# Side-chain changes in a minibinder for a GSKIP domain-containing protein

The target is a GSKIP domain-containing protein from Planctomycetia, possibly a single domain of it.

Target sequence: MPTLEELLRASLKGANVKFDQANSDLHATVVEAAKAVEAVTGGKATLRLFPIAKDDTATGYDLCVVTVGQQFRKLTSFTVTGAGYPIARHASPEQTAEQHIKSSEELSSYFRKLASDPDSSLVAYLAYIVRNFLEEE

Starting minibinder: QFDFSKLSKEELIQLQYYVFTAAESAYEHNEGELTEKERKLVERVIKAFKNGKGEELVKSLSREELEMLYELDKDKFDEKAFKKILQ

The predicted pose of the binder on its target:
């Protein structure tokens, strides 16, 4: 019969794997989205995750558009817990989740929706950037 | 006063984000509750970022000013990351 210590060590190892997978998926997805934003803005903007305070059980991030002039536009926030998925998405870190992203496929779908909707916060802001940098020339 | 050469490029961008968001939050939510010193600092920060001079502004801040901004919005800052940046 396993001891309480043996059970806890196994569970902690499993939780670390789940957290690492979800957290890595989030970062990798943002890296790929950032490359797309850089390409369409001619390097004038990108995407970044900024770690933010949460509690001792969760890691929070703000997803922002960042311009070459260091202007920041927050698009949404994410929370990743020790359970990994679902990743919670919030309008702001202190608000209840608007969405629970249950897999890497759903994470990719969120970014594709954000990119394909002309009324999304991402597209609206990128359109502004493109107009102000390209039309002034 | 503060040696920004010890910060990585990533740490400097993170510090800029934290400074900006602290000032923006304080301006939007706490304007009537700010001391005169806090209000002047917040307004200086917001103006600098609006004019594309956020990095220059952040590099001009004293440790005391950085700590003041941290206290204005400590719920958002990752305390350990922020303290590491200021050590």

All structures and outcomes here come from prediction, and no binding has been measured.

## Helix 1 and the target's strands

The first mutant of the binder is Y17F. Tyr17, in helix 1, lies against target Phe50, Asp62, Cys64 and Phe72 and hydrogen-bonds to Asp62. Predicted engagement of the target wanes sharply relative to the starting design, which remains the incumbent, or best design so far. The mutant has no reliable placement on the target. Phenylalanine lacks only the hydroxyl, so the bond to Asp62 probably anchors the ring.

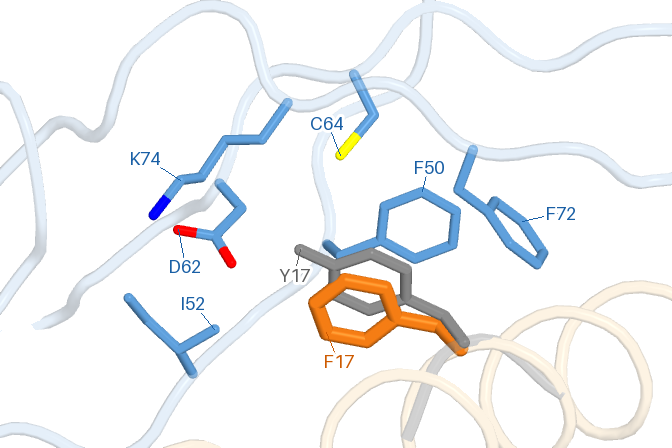
Y17F overlaid on the earlier pose near target Phe50, Asp62, Cys64 and Phe72, with the old side chain gray, the new one orange and target residues blue. Throughout, dashed lines are the polar contacts of just the one model drawn; only those that persist from model to model count as bonds in the text.

I13W/Y17V changes the same tyrosine along with Ile13, which rests on target Arg48 and Phe50. Due to this pair, the modelled interaction is severely undermined. Again no dependable complex emerges. Losing the tyrosine could suffice, so the effect of the bulky tryptophan is unknown.

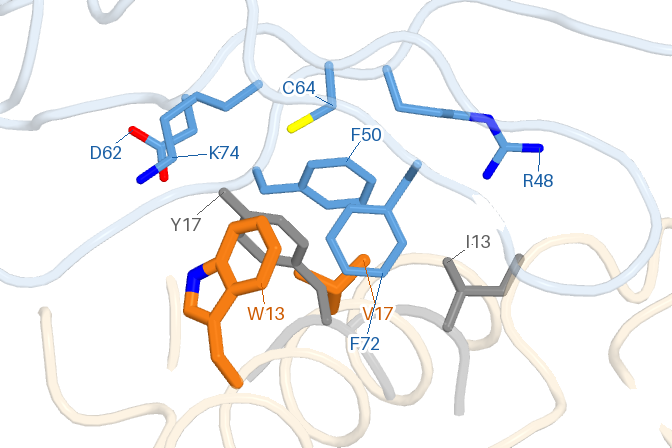
I13W/Y17V beside target Arg48, Phe50, Asp62 and Phe72.

## The loops and the flanks of helix 1

In E10D/K76N, Glu10 of helix 1 starts out in a salt bridge with target Arg48. The loop residue Lys76 contacts target Ile52, forms a backbone hydrogen bond with Ala53, and pairs with Asp62 while lying near the like charge of target Lys74. The mutant probably binds as strongly as the incumbent and is not retained. Asp10 preserves its salt bridge, Asn76 keeps only the backbone bond, and binder Asp78 meets Ile52. Removing the lysine may trade a lost attraction for a relieved repulsion.

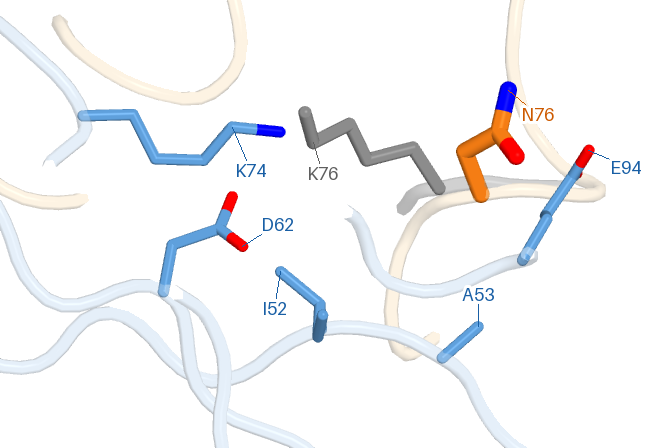
K76N among target Ile52, Ala53, Asp62 and Lys74.

F20L/K74A replaces Phe20, a helix 1 residue set against target Phe72, and the binder's own Lys74, a loop residue with no lasting target contact. Computed engagement persists essentially unchanged, so the incumbent stays. Leu20 still meets Phe72, binder Ile13 now reaches it too, and Ala74 remains uninvolved. An aromatic ring seems unnecessary at position 20.

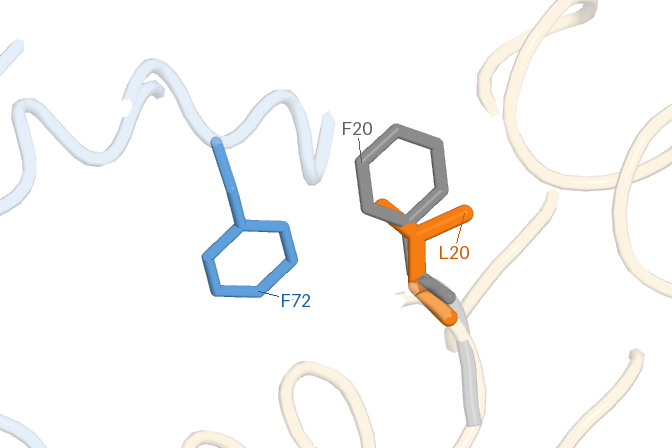
F20L next to target Phe72.

I13L swaps the isoleucine on target Arg48 and Phe50 for its isomer. The predicted interaction is largely undisturbed, and the change is set aside. Leu13 holds both contacts and adds Phe72, suggesting that either aliphatic shape suits this mostly nonpolar patch.

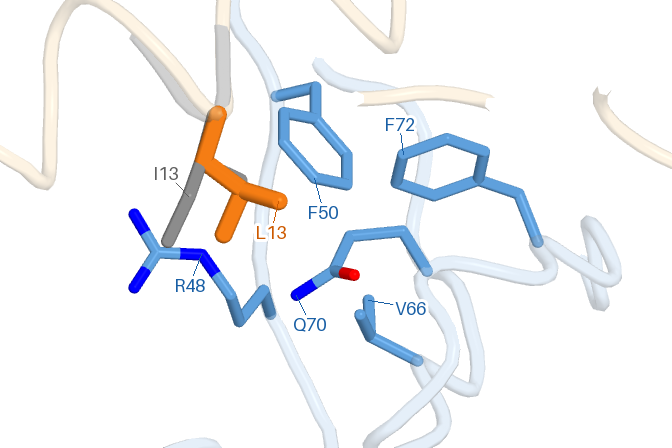
I13L with target Arg48, Phe50, Val66 and Phe72.

K76V removes the lysine that touches target Ile52, Ala53 and Asp62. This mutant is expected to bind about as strongly and is not adopted. Val76 only grazes target Pro51, Ile52 and Ala53, but binder Asp75 takes up a backbone bond to Ala53 and binder Gln14 meets Pro51. Neighbors apparently compensate.

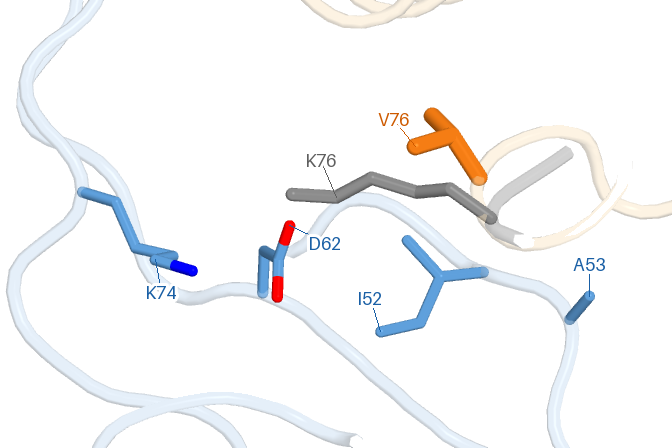
K76V near target Ile52, Ala53, Asp62 and Lys74.

D75E lengthens a loop aspartate that just brushes target Ala53. Modelled engagement holds steady, as does the incumbent. Glu75 is equally peripheral, which probably explains the indifference.

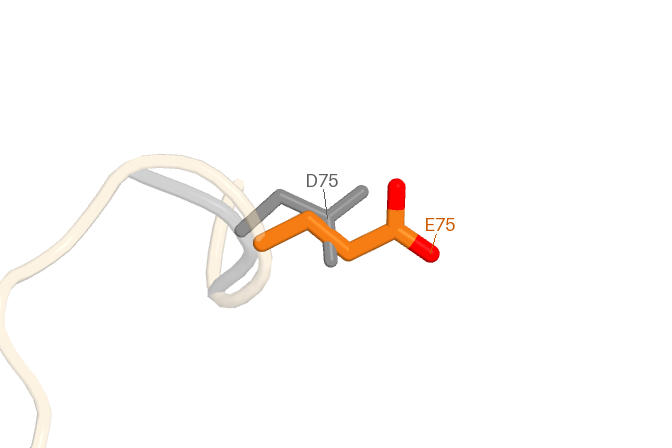
D75E, with no target residue close enough to draw.

E10A/G52Q replaces the glutamate paired with target Arg48 and a loop glycine that skirts target Gly69. The pair leaves the computed interaction about the same and is dropped. Ala10 makes a backbone hydrogen bond to Arg48, and Gln52 settles against Gly69. Binder Gln14 gains contact with target Phe50, and binder Tyr18 and Asp78 with Pro51. The salt bridge looks dispensable, although these additions could mask its loss.

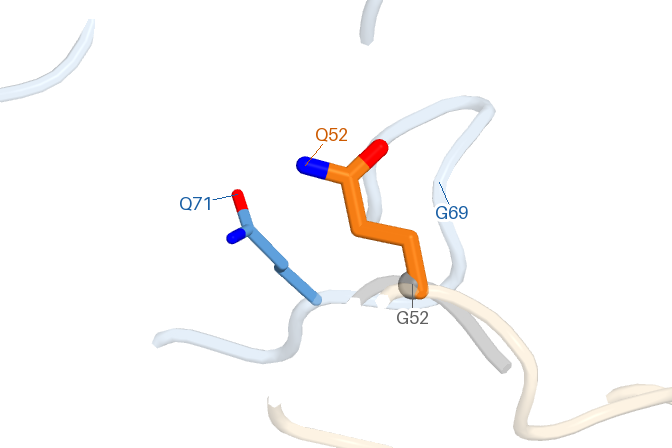
G52Q beside target Gly69 and Gln71.

Q16K/K76G alters Gln16, which lies on target Gln70 and Phe72 from helix 1, and the lysine at target Ile52, Ala53 and Asp62. The mutant probably binds far less strongly and is rejected. Its position on the target cannot be assigned with confidence. Since position 76 tolerates asparagine and valine, suspicion falls on the new charge at 16, though glycine could also loosen the loop.

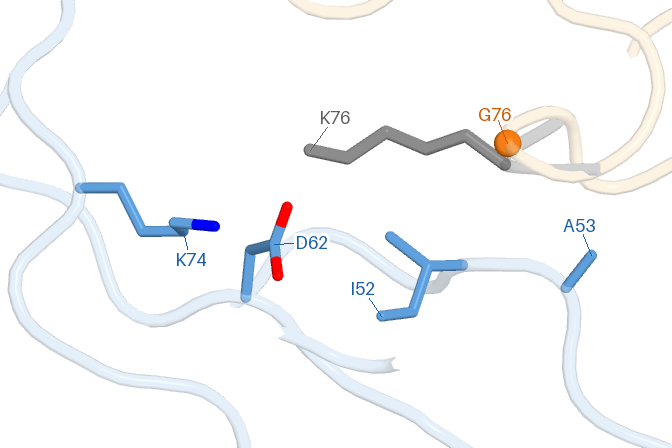
K76G overlaid on the earlier pose near target Ile52, Ala53, Asp62 and Lys74.

## Helices 1 and 2 and the loop facing target Ala53

Q14T shortens a helix 1 glutamine in marginal contact with target Phe50 and Pro51. Predicted engagement intensifies, and this mutant becomes the incumbent. Thr14 merely grazes Phe50, while binder Ile13 extends to Phe72. That extra contact appeared earlier without benefit, so the contacts do not readily explain the gain.

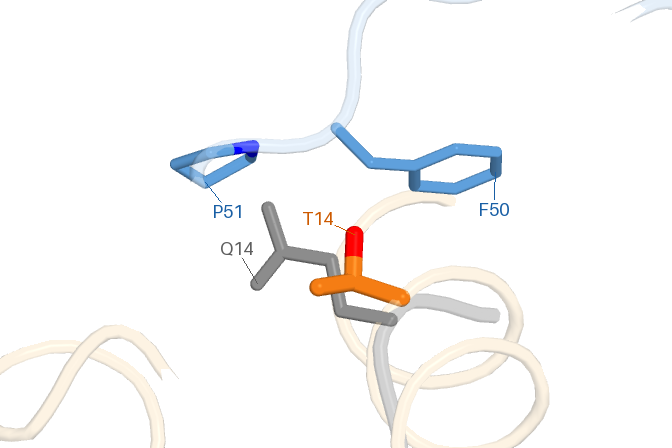
Q14T beside target Phe50 and Pro51.

F49K/K74L changes Phe49, which reaches from helix 2 onto target Phe72, and binder Lys74, now brushing target Ala53. Due to these changes, the modelled interaction is undermined, and both are discarded. Lys49 only skims target Gln71, Leu74 stays marginal, and binder Lys76 loses Ile52 and Asp62. Lost aromatic packing on Phe72 is the likeliest cause, but it is not tested alone.

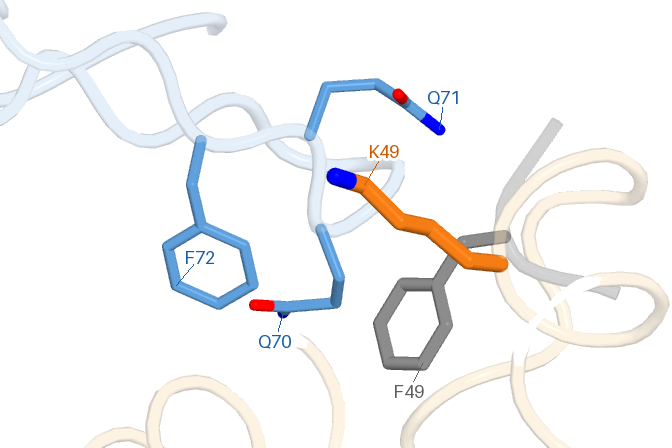
F49K near target Gln70, Gln71 and Phe72.

K76R/D78E conserves two loop charges. Lys76 contacts target Ile52, Ala53 and Asp62, while Asp78 rests on target Pro51 and pairs with Lys54. The mutant is predicted to bind as strongly as the incumbent, which stays. Arg76 keeps the backbone bond and salt bridge but leaves Ile52, and Glu78 has only glancing contact with Ile52 and Ala53. The pairing with Lys54 appears to matter little.

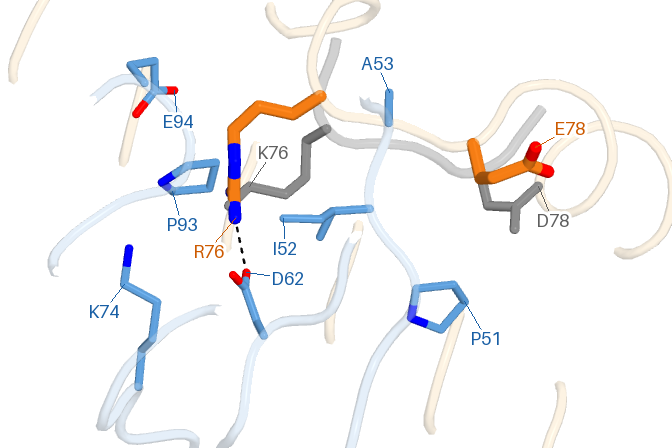
K76R/D78E among target Pro51, Ile52, Ala53 and Asp62.

T14S/Q16G trims Thr14, at the edge of target Phe50, and Gln16, which lies on Phe72. Computed engagement wanes, and the mutant is not kept. Ser14 hydrogen-bonds to target Arg48, but Gly16 scarcely reaches Gln70 and Phe72. Binder Phe49 and Lys50 gain contacts with target Gln70 and Gln71 respectively, while binder Lys76 loses Ile52 and Asp62. Glycine may cost both packing and helix stability, though the serine could contribute.

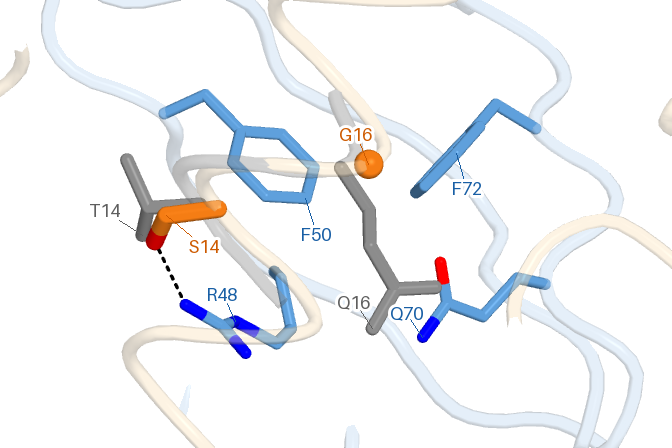
T14S/Q16G with target Arg48, Phe50, Gln70 and Phe72.

D78N neutralizes the aspartate that touches target Pro51 and pairs with Lys54. The predicted interaction is undisturbed, leaving the incumbent in place. Asn78 lies on Pro51 and Ile52, and binder Lys76 gives up Ile52 and Asp62. Neither loop salt bridge seems essential.

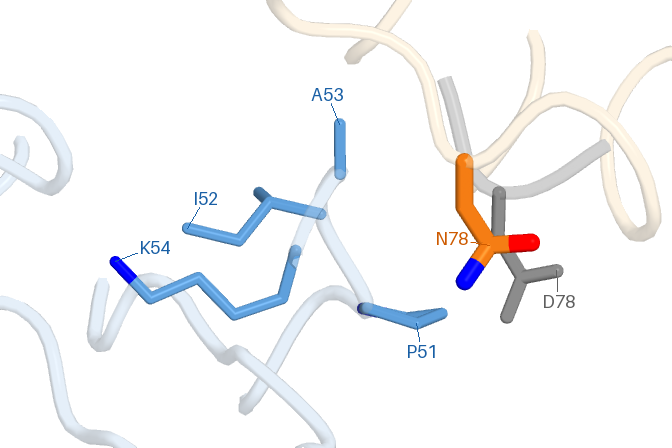
D78N beside target Pro51, Ile52, Ala53 and Lys54.

Q16R/K50L replaces the glutamine on target Phe72 and a helix 2 lysine that brushes target Gln71. The mutant probably binds much less strongly and is rejected. No trustworthy bound arrangement is found. Both mutants with a positive charge at 16 behave this way, perhaps because the charge sits poorly beside Phe72 on a face bearing target Arg48 and Lys74. Each carries a second change, however.

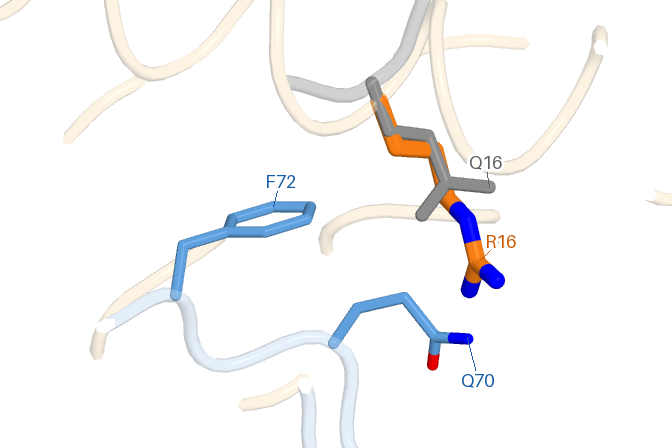
Q16R overlaid on the earlier pose near target Gln70 and Phe72.

F77I alters a loop phenylalanine in slight contact with target Ala53. Modelled engagement intensifies, and F77I joins Q14T in the incumbent. Ile77 is just as peripheral, binder Asp78 adds target Ile52, and binder Lys76 releases Ile52 and Asp62. The smaller side chain may reseat the loop, but similar shifts with D78N brought no gain, so the cause is unclear.

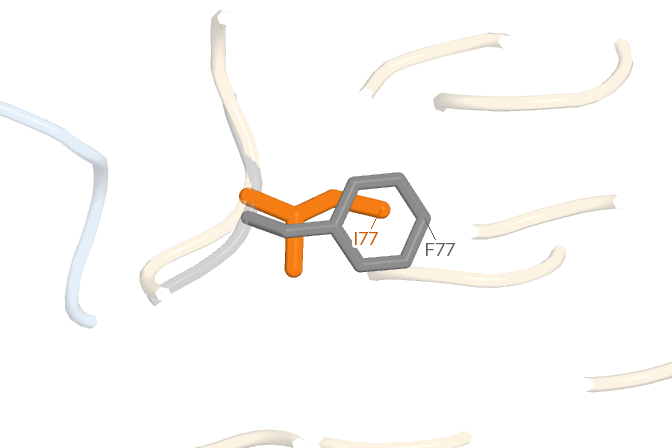
F77I, with no target residue near enough to be shown.

## The target's aromatic patch and its rim

I13L/F20N changes Ile13, now on target Arg48, Phe50 and Phe72, and Phe20, also on Phe72. Due to this pair, the predicted interaction is reinforced, and both changes enter the incumbent. Leu13 additionally reaches target Val66, and Asn20 stays against Phe72. Binder Tyr18 gains packing with target Pro51, and binder Phe49 with Gln70. Leucine may fill the patch better beside a smaller residue at 20, but I13L alone was neutral in the starting design, so neither change can take sole credit.

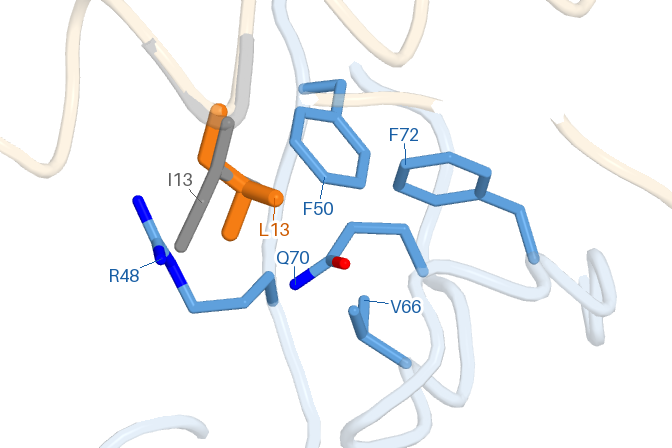
I13L with target Arg48, Phe50, Val66, Gln70 and Phe72.

E10D shortens the glutamate paired with target Arg48. The mutant is expected to bind as strongly, and Glu10 is kept. Asp10 forms the same salt bridge, probably because the flexible arginine accommodates either length.

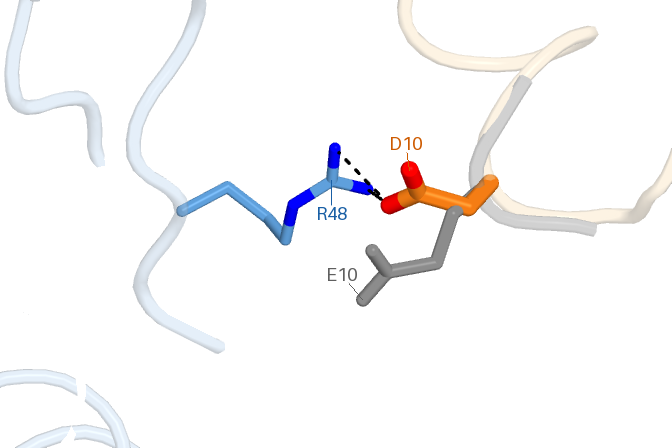
E10D next to target Arg48.

K76N/D78N removes the charges from Lys76, whose backbone bonds to target Ala53, and Asp78, which lies on target Pro51 and Ile52. Computed engagement persists at about the same level, and the incumbent stands. Both asparagines preserve these contacts, and Asn78 adds a hydrogen bond to the Ile52 backbone. The loop seems to rely more on backbone and shape than on charge.

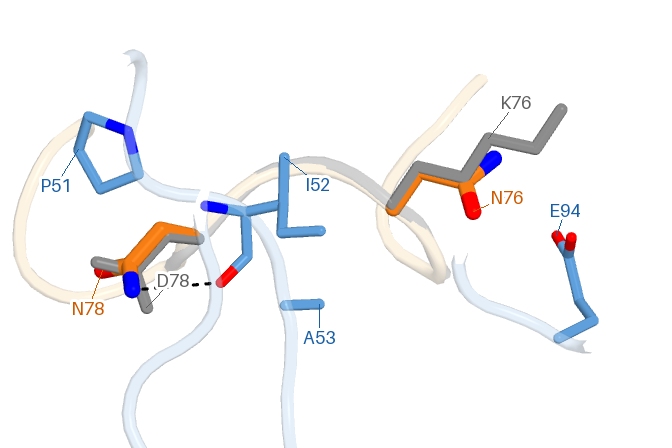
K76N/D78N among target Pro51, Ile52 and Ala53.

## The interface as a whole

The best design carries I13L/Q14T/F20N/F77I. It is predicted to bind far better than the starting design, with a confidently modelled interface.

Final minibinder: QFDFSKLSKEELLTLQYYVNTAAESAYEHNEGELTEKERKLVERVIKAFKNGKGEELVKSLSREELEMLYELDKDKIDEKAFKKILQ

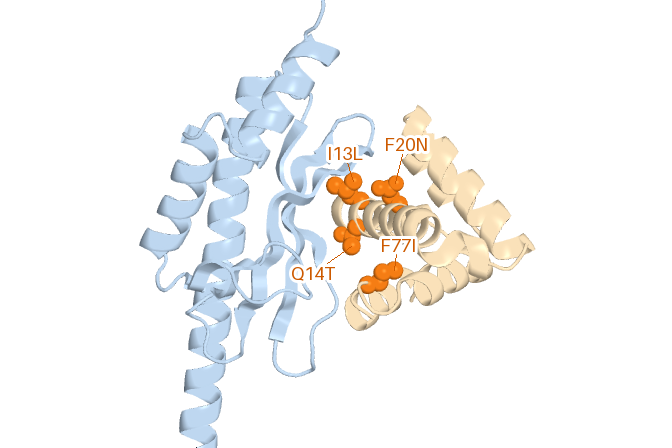
The final complex, with the target pale blue, the binder pale orange and side chains that differ from the start as orange spheres.

The predictions favor a binder that covers target Phe50, Cys64, Val66 and Phe72 while hydrogen-bonding to Asp62. Binder Tyr17 is central, apparently needing its hydroxyl to accompany the ring. Around it, the favored binder side chains are leucine or isoleucine at 13, threonine at 14, glutamine at 16 and phenylalanine at 49. Position 20 can meet Phe72 with a smaller, even polar, residue.

At the rim, binder Tyr18, Asp78 and Ala81 lie on target Pro51, and the backbone of binder residue 76 bonds to target Ala53. Isoleucine is preferred to phenylalanine at 77, for unclear reasons. Either acid serves at 10, and the charges at 76 and 78 appear optional.

The predictions argue most clearly against replacing Tyr17. On evidence from paired changes only, they also disfavor lysine, arginine or glycine at 16, lysine at 49, and possibly glycine at 76.